Researcher: The target is a Nocardia homolog of the transcriptional repressor SmtB, possibly just one domain. Its site spans beta strands and neighbouring loops and helices. The binder is an antibody Fv, numbered sequentially along each chain.

Target: MGEPQSTKGSPVQRGQLALRGVDIRAWARRFDLLSDPGRLEILLCLHRCPGITVGELAAATGRTENSISQALRVLRHENFITSTRMGRAVANHLDDPIIHEVLHNIGATHD

Starting design: VH: QVQLVQSGAEVKKPGASVKVSCKASGYTSAYSAVSWVRQAPGQGLEWMGWIIPRNGNTNYAQKLQGRVTMTTDTSTSTAYMELRSLRSDDTAVYYCARGLDYPPFTMELWGRGTLVTVSS VL: DIQMTQSPSSVSASVGDRVTITCRASQGIDRALAWYQQKPGKAPKLLIYAASRLQSGVPSRFSGSGSGTDFTLTISSLQPEDFATYYCQQNGDASLTFGGGTKVEIK

Predicted starting complex, target first:
């Protein structure tokens, strides 16, 4: 016990205060999207090589281009990445600074 | 922080060429495109093209294809834009702009601009 | 090339007003859209990227929304320093294009 009994309110009040400080739905959505190994592999590649193409992602991950394209669609829909058409190629890059920090916590590095 | 320092104002005659420089005063990613954007007096922003320093790849606005050349010198962290066969309607402020940390085609950092006046 | 149609071309508003500016792309660009602020005699400044992401150091009264072809920049409570011209810019295609601009004048 550090302080006297009237220091910071009840455990219920302190719990309620903690919930107000965090956007729970947004974090739950991020964790749900990160839980897929294919999407996580893509995000790690985007972190290291901004602008990497679908073909390059397929080569790096060993997944098919169709599988990569489907995963990228999900990430774009959820506003984690932006894609830019460059002639017949598509350049992809990570937009979410929170995901960027999460990737650092799991050991990702910048290129 | 990082600044983009552009060369000074220029006065040119029709038919001449102009080459504007843009030097980064700090770290910038070689993956980030350096865009050139111009603004004629009283007008909006017009994208001219970009160059990616890592590989020298360029993409020019269709309107300017054949008249513009963009280059970089990685040893001096300097990008160049050359516009040839100048006309009076090329009178504008010419900006360089580039990304830093996020999407390579979003312009986080801008030079202060270079006024190019084309008059007879 | 993707054409960006921005409206209105100008707006007069009072301090504290909510100001809304729209941008329409001629083709779908998902969320590949940025918003810039330009004050007279100065270079543009990035406000919003990826349609809705606030650039570091930009006040929270600025927000962006939209996807596909229709996009909106909102200033929730106009301040005296927000007197400027605003531009959208697409990067759904690597041949970048700007909207025509919206001049915000404070009455």
């Amino acid at each position: 016990m550090g302080e006297p009994q009237s220091t910071k309110g009840s455990p219920v009040q302190r719990g309620q205060l903690a919930l107000r400080g965090v956007d729970i739905r947004a974090w739950a959505r991020r964790f749900d999207l990160l839980s897929d190994p294919g999407r996580l592999e893509i995000l790690l590649c985007l972190h290291r090589c901004p602008g990497i193409t679908v073909g390059e992602l397929a080569a790096a991950t060993g997944r098919t281009e169709n599988s990569i394209s489907q995963a990228l669609r999900v990430l774009r829909h959820e506003n984690f990445i932006t894609s830019t058409r460059m002639g017949r190629a598509v350049a992809n890059h990570l937009d979410d600074p929170i995901i960027h920090e999460v990737l650092h916590n799991i050991g990702a590095t910048h290129d | 922080q990082v600044q983009l320092v552009q060369s000074g104002a220029e006065v040119k005659k029709p038919g001449a060429s102009v080459k504007v420089s843009c030097k980064a005063s700090g770290y910038t990613s070689a993956y980030s495109a350096v865009s050139w954007v111009r603004q004629a007096p009283g007008q909006g922003l017009e994208w001219m093209g970009w160059i990616i320093p890592r590989n020298g790849n360029t993409n020019y606005a269709q309107k300017l294809q054949g008249r513009v050349t963009m280059t970089t010198d990685t040893s001096t962290s300097t990008a160049y834009m050359e516009l040839r066969s100048l006309r009076s309607d090329d009178t504008a402020v010419y900006y360089c702009a580039r990304g830093l940390d996020y999407p390579p085609f979003t312009m986080e950092l801008w030079g202060r601009g270079t006024l190019v006046t084309v008059s007879s | 090339d993707i054409q960006m149609t921005q409206s209105p071309s100008s707006v007069s508003a009072s301090v504290g007003d909510r100001v809304t500016i729209t941008c329409r792309a001629s083709q779908g660009i998902d969320r590949a859209l940025a918003w810039y602020q330009q004050k007279p005699g100065k270079a543009p400044k990035l406000l919003i990227y990826a349609a809705s992401r606030l650039q570091s150091g930009v006040p929270s009264r600025f927000s962006g929304s939209g996807s596909g072809t229709d996009f909106t920049l909102t200033i929730s409570s106009l301040q005296p320093e927000d007197f400027a011209t605003y531009y959208c810019q697409q990067n759904g295609d690597a041949s970048l294009t700007f909207g025509g601009g919206t001049k915000v004048e404070i009455k």

Modeller: All structures and binding outcomes here are computed, not measured. I label binder residues heavy or light; the others are the target's. Initially, light CDR3 hydrogen-bonds to Thr84 and Arg85, heavy CDR3 rests against Thr84, Met86 and His93, and light CDR2 meets Asn79, Asp95 and Asp96.

Researcher: With light Ala50→His and Arg53→Tyr, both in CDR2, is binding tightened or loosened?

Modeller: Loosened, by the look of the prediction. Light His50 keeps alanine's contact with Asp95 and adds a hydrogen bond to Thr82. Light Tyr53 still bonds to the Asn79 backbone but cannot replace arginine's salt bridge to Asp96. Either swap could be responsible.

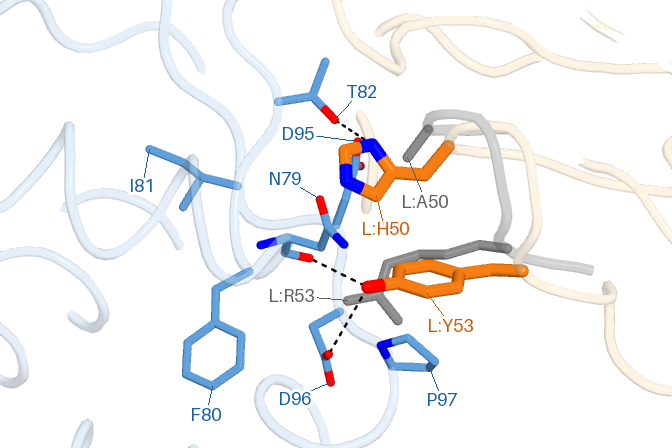
Light Arg53→Tyr and Ala50→His near Asn79, Thr82, Asp95 and Asp96, with old side chains gray, new ones orange and target residues blue. The close-ups each come from a single predicted structure, whose polar contacts are dashed; the description keeps to bonds found in a majority of the models.

Researcher: Is light Arg53→Tyr with light Gln27→Tyr, in CDR1, harmful or helpful?

Modeller: Neither, the prediction suggests. Light position 27 only grazes Arg85 either way. Light Tyr53 again gives up the salt bridge, but its ring reaches Pro97, which may compensate. That casts suspicion on the histidine in the previous variant.

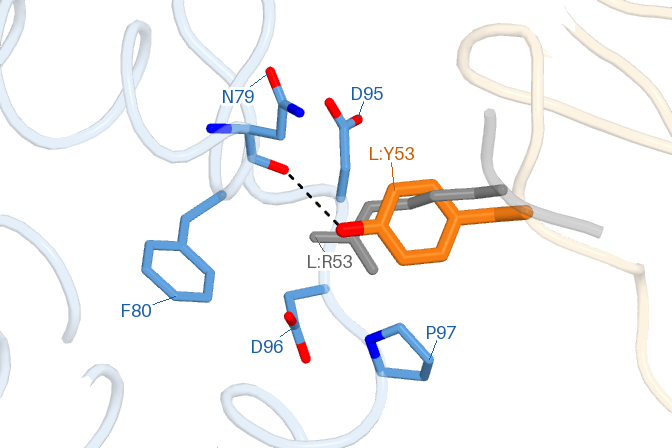
Light Arg53→Tyr beside Asn79, Asp95, Asp96 and Pro97.

Researcher: Would light Ala50→Val with light Arg53→Asn tighten or loosen the grip?

Modeller: Loosen it greatly, as modelled, leaving no reliable pose. Branched valine may crowd Asp95 where alanine fits, while asparagine lacks the reach and charge that arginine offers Asp96.

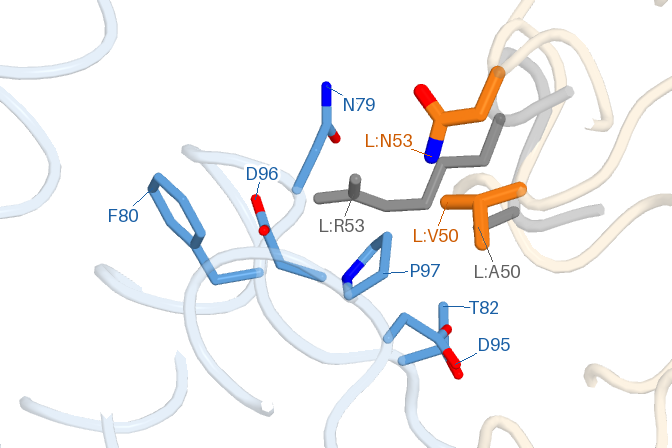
Light Arg53→Asn and Ala50→Val near Asn79, Thr82, Asp95 and Asp96.

Researcher: Is the variant with heavy Pro103→Ile and light Gly92→Ala, one in each CDR3, a stronger binder than the running best?

Modeller: No, it is predicted to be equivalent. Heavy Ile103 loses proline's contact with His93, though heavy Tyr102 now meets His100. Light Ala92 preserves the backbone hydrogen bond to Arg85, so a methyl group seems to fit there.

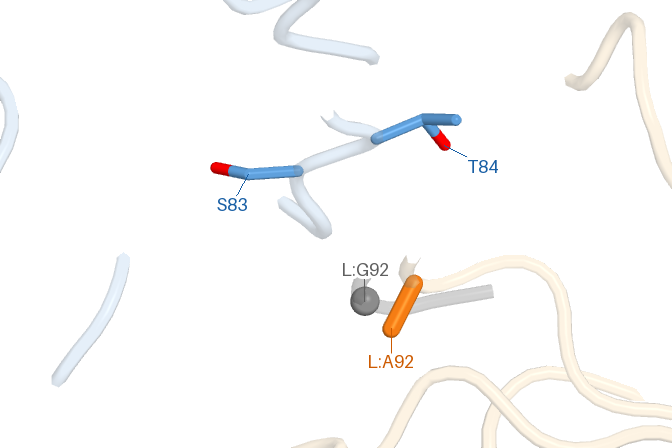
Light Gly92→Ala beside Ser83 and Thr84.

Researcher: If heavy Pro104→Ser, in CDR3, and light Arg53→Asn were made, would binding suffer?

Modeller: Yes, predicted binding would suffer. Heavy Ser104 only brushes His93, which proline lies against. Light Asn53 loses both the Asn79 hydrogen bond and the Asp96 salt bridge. Both shed contacts, so neither takes sole blame.

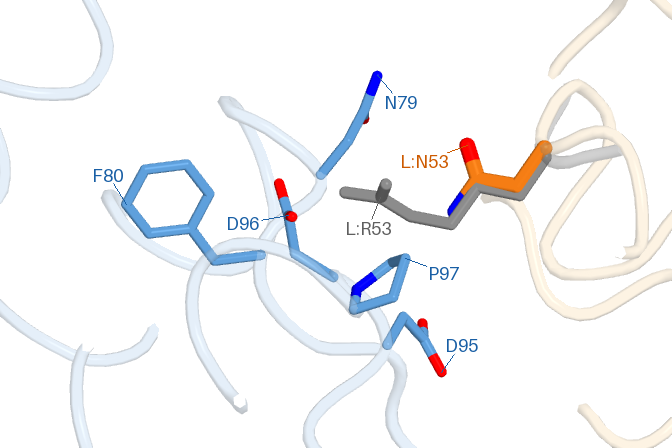
Light Arg53→Asn near Asn79, Asp95 and Asp96.

Researcher: With heavy Pro104→Leu and the light framework swap Tyr49→Ile, is binding tightened or loosened?

Modeller: Loosened, going by the model. Heavy Leu104 keeps the His93 contact, but light Ile49 has no hydroxyl to continue tyrosine's hydrogen bond to the Asp95 backbone, a plausible cause.

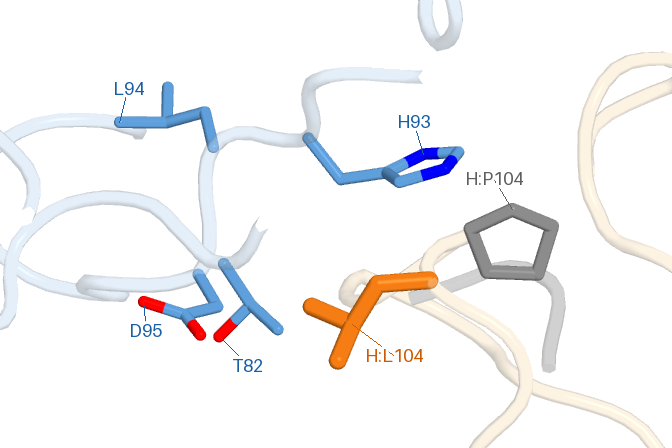
Heavy Pro104→Leu near Thr82, His93 and Asp95.

Researcher: Is heavy Ala30→Ser, in CDR1, with light Gly92→Tyr harmful or helpful?

Modeller: Very harmful, apparently: the prediction finds no convincing pose. Heavy Ala30 has no consistent target contact, whereas light Gly92 bonds backbone to backbone with Arg85. I suspect a large ring disrupts that close approach.

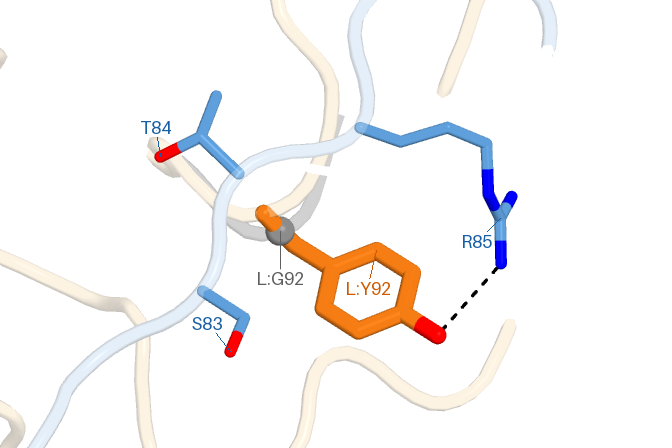
Light Gly92→Tyr beside Ser83, Thr84 and Arg85.

Researcher: Would heavy Pro104→Thr with light Asn91→His, in the two CDR3 loops, tighten or loosen the grip?

Modeller: Tighten it, the model predicts, and this pair becomes the running best. Heavy Thr104 still lies against His93 and adds hydrogen bonds to it through backbone and side chain; proline has neither a backbone NH nor a hydroxyl to offer. Light His91 keeps its backbone bond to Thr84, adds a side-chain bond and contacts Thr82. Light Arg31 also gains bonds to the Asn79 and Ile81 backbones and a salt bridge to Asp95. The credit cannot be divided between the swaps.

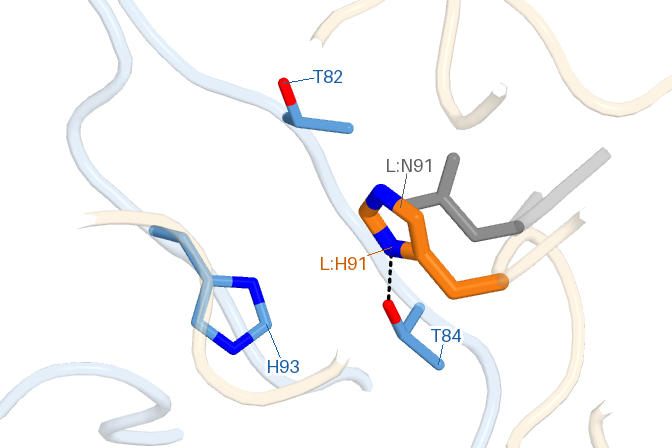
Light Asn91→His among Thr82, Thr84 and His93.

Researcher: Is the variant with light Gly92→Leu and Asp93→Glu, in CDR3, stronger than the running best?

Modeller: No, it is predicted to be far weaker, without a dependable pose. Both original residues hold Arg85, by a backbone bond and a salt bridge respectively. Glutamate conserves the charge, so leucine's bulk is the likelier problem.

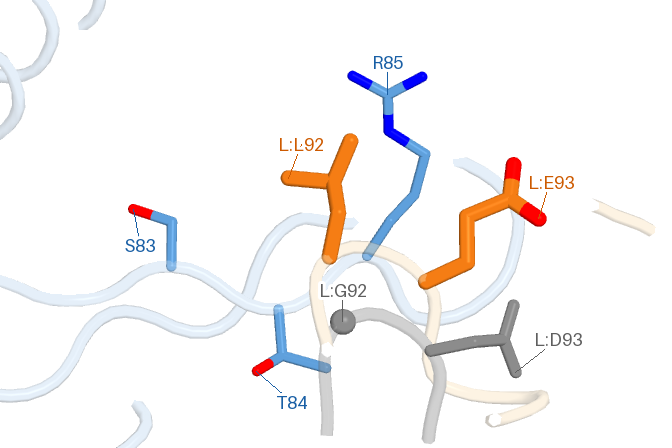
Light Gly92→Leu and Asp93→Glu near Ser83, Thr84 and Arg85.

Researcher: If heavy Pro103→Ile and light Arg31→Asn, in CDR1, were made, would binding suffer?

Modeller: Yes, severely in the prediction, and the pose becomes uncertain. The isoleucine is tolerated in an earlier pairing, which points toward light Arg31. Short, neutral asparagine is unlikely to span Asn79, Ile81 and Asp95 as arginine does.

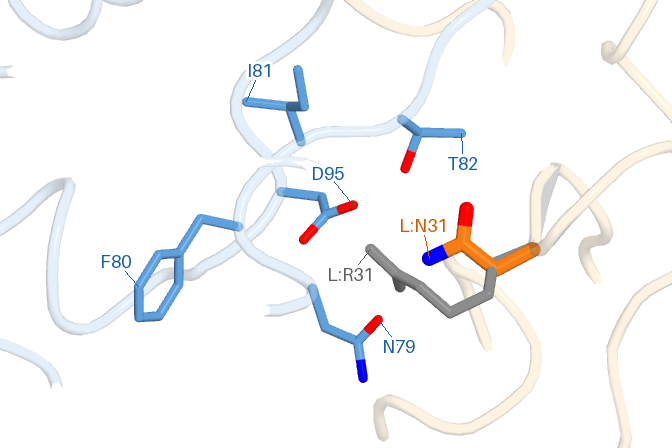
Light Arg31→Asn, laid onto the earlier design's pose, near Asn79, Ile81 and Asp95.

Researcher: With light Arg53→Ala alone, is binding tightened or loosened?

Modeller: Greatly loosened, by the look of the model, with no trustworthy pose. In the running best, this arginine forms salt bridges with Asp95 and Asp96, bonds to the Asn79 and Asp95 backbones and lies against Pro97. Alanine removes nearly that whole side chain. Given tyrosine's earlier showing, reach and hydrogen bonding probably matter alongside charge.

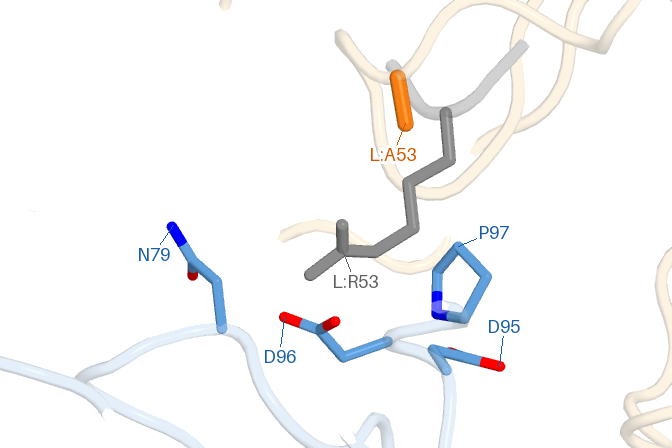
Light Arg53→Ala beside Asn79, Asp95, Asp96 and Pro97.

Researcher: Is heavy Pro103→Gln with light Arg31→Tyr harmful or helpful?

Modeller: Very harmful, the model indicates; no pose is convincing. The proline's contacts with His93 and Asp95 are at stake, and tyrosine cannot reproduce arginine's salt bridge or its several hydrogen bonds. Light Arg31 again looks important, though it is not changed alone.

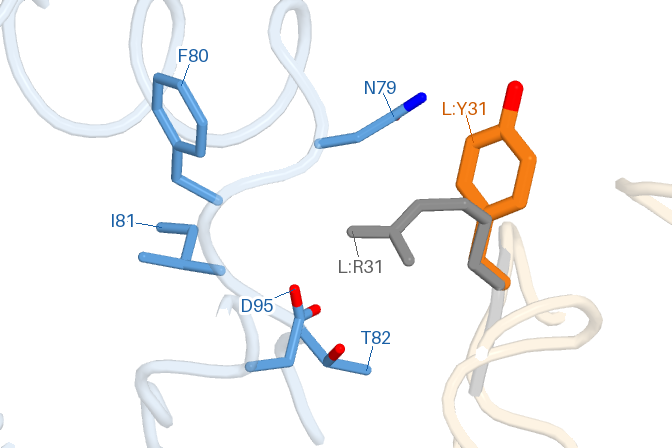
Light Arg31→Tyr, laid onto the earlier design's pose, near Asn79, Ile81 and Asp95.

Researcher: Would heavy Arg54→Tyr, in CDR2, with heavy Pro103→Ser tighten or loosen the grip?

Modeller: Tighten it, according to the prediction, so both carry forward in the running best. The contacts don't explain why. Neither residue at heavy position 54 touches the target consistently here, and heavy Ser103 keeps His93 but drops Asp95. Heavy Thr104 also stops nestling against His93.

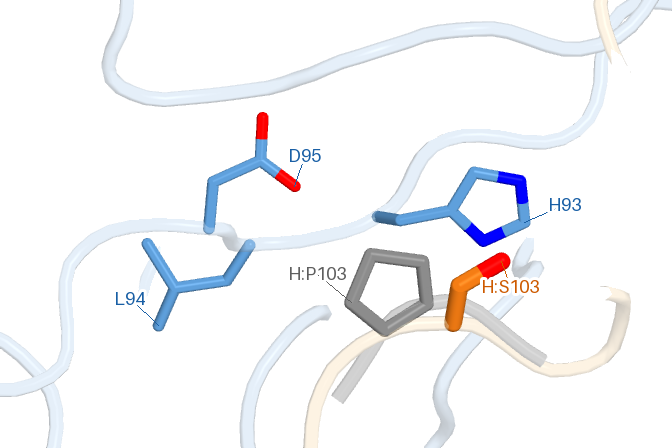
Heavy Pro103→Ser beside His93, Leu94 and Asp95.

Researcher: Is the heavy Asp101→Phe variant, in CDR3, stronger than the running best?

Modeller: Yes, it is predicted to be stronger and becomes the running best. Aspartate merely skims Leu94 and His100, while phenylalanine settles against His110. Heavy Tyr102 gains contact with Asp95, although heavy Tyr27 loses a bond to the Asp111 backbone. An aromatic ring probably suits this histidine-lined edge better than a largely unpaired charge.

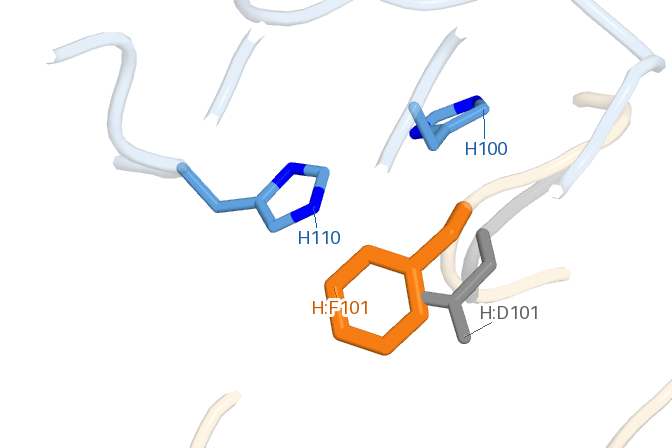
Heavy Asp101→Phe near His100 and His110.

Researcher: If heavy Leu100→Lys, in CDR3, and light Ala32→Thr, in CDR1, were made, would binding suffer?

Modeller: No, predicted binding would hold steady. Heavy Lys100 only grazes Pro50, where leucine has no regular contact. Light Thr32 meets Thr82 more fully than alanine does, and heavy Phe101 reaches His100, without evident benefit. The running best stands.

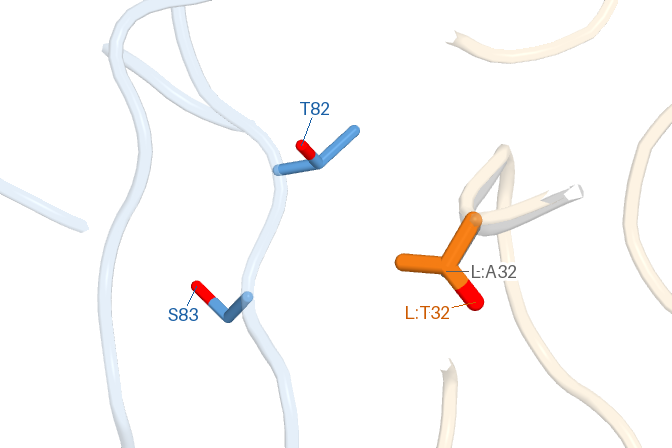
Light Ala32→Thr beside Thr82 and Ser83.

Researcher: With heavy Thr104→Pro and light Gly92→Asp, is binding tightened or loosened?

Modeller: Much loosened, as computed. In the running best, heavy Thr104 hydrogen-bonds to His93 and the backbones of Pro50 and Gly51; proline touches Pro50 and His93 but makes none of those bonds. Heavy Tyr54 also loses a bond it has by now formed with Glu56. Light Asp92 keeps the Arg85 backbone bond and adds a salt bridge, so the threonine's loss is the more visible explanation, though not an isolated one.

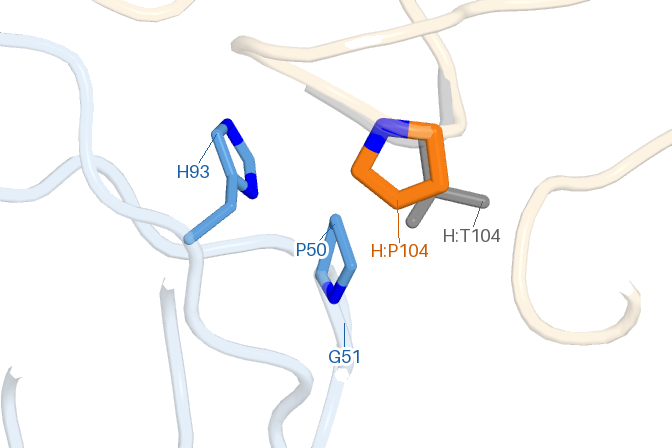
Heavy Thr104→Pro near Pro50, Gly51 and His93.

Researcher: Is heavy Tyr102→Thr, in CDR3, harmful or helpful?

Modeller: Harmful, the prediction suggests. Tyrosine's ring covers Asp95, Pro97 and His100, while threonine seems too small and only brushes His93, Leu94 and Asp95. Heavy Phe101 trades His110 for His100, and heavy Tyr54 lets go of Glu56.

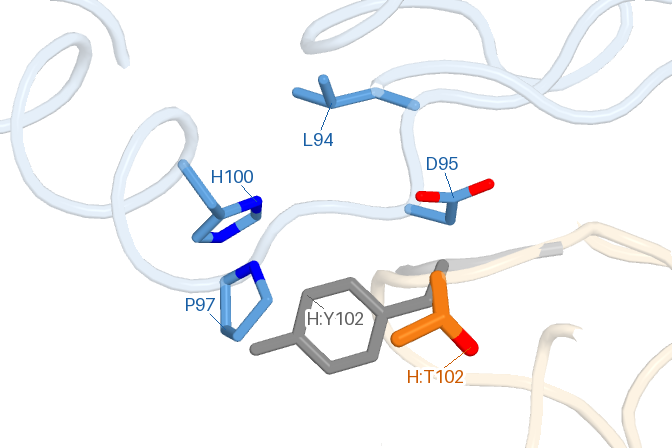
Heavy Tyr102→Thr near Asp95, Pro97 and His100.

Researcher: Would heavy Leu100→Lys alone tighten or loosen the grip?

Modeller: Neither, likely, judging by the model. Heavy Phe101 picks up His100, but neither leucine nor lysine contacts the target consistently, so the added charge appears to have no partner.

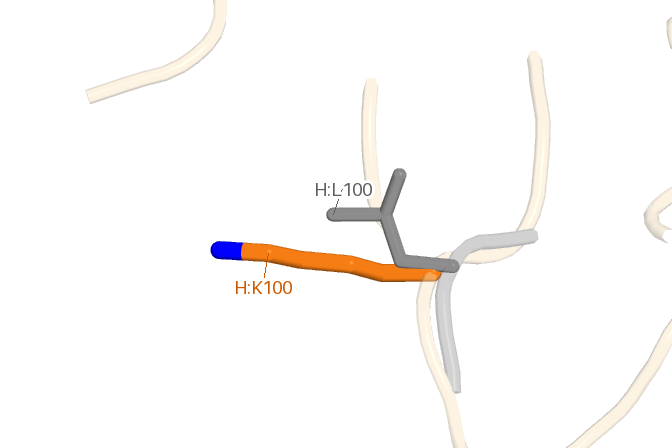
Heavy Leu100→Lys, with no target residue close enough to be drawn.

Researcher: Which design is best overall?

Modeller: The one carrying heavy Arg54→Tyr, Asp101→Phe, Pro103→Ser and Pro104→Thr with light Asn91→His. It is predicted to bind far better than the start, and its interface is confidently modelled.

Final design: VH: QVQLVQSGAEVKKPGASVKVSCKASGYTSAYSAVSWVRQAPGQGLEWMGWIIPYNGNTNYAQKLQGRVTMTTDTSTSTAYMELRSLRSDDTAVYYCARGLFYSTFTMELWGRGTLVTVSS VL: DIQMTQSPSSVSASVGDRVTITCRASQGIDRALAWYQQKPGKAPKLLIYAASRLQSGVPSRFSGSGSGTDFTLTISSLQPEDFATYYCQQHGDASLTFGGGTKVEIK

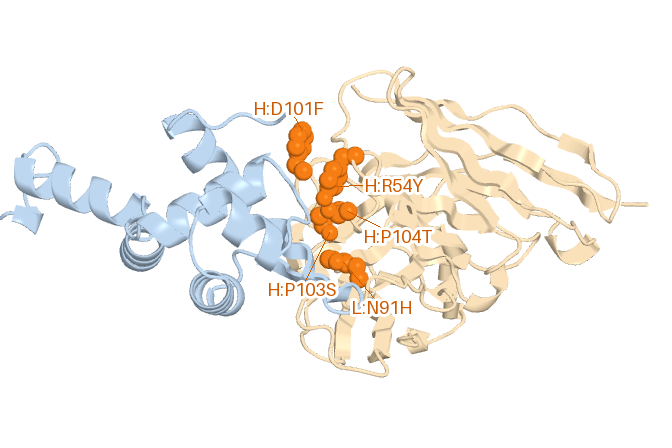
The whole final complex, with the target pale blue, the binder pale orange and side chains that differ from the start as orange spheres.

Researcher: What does this target want from a binder?

Modeller: The predictions favor long, positively charged hydrogen-bond donors at light 31 and 53, facing the Asn79 backbone and the acidic Asp95 and Asp96 loop, with light Tyr49 and a small light Ala50 alongside. Along Thr84 and Arg85, they favor backbone pairing, with histidine at light 91 and glycine, or perhaps alanine, at light 92.

In heavy CDR3, they favor aromatic rings at 101 and 102 against His110, Pro97 and His100, then serine at 103 and a hydrogen-bonding threonine at 104 beside His93, though evidence for those two comes from paired swaps. Heavy Trp50 and Phe105 cover Met86 from start to finish, untested by any swap.

They argue against shortening either light arginine, placing bulk at light 50 or 92, shrinking heavy Tyr102 or restoring proline at heavy 104. Extra contacts alone do not guarantee better predicted binding.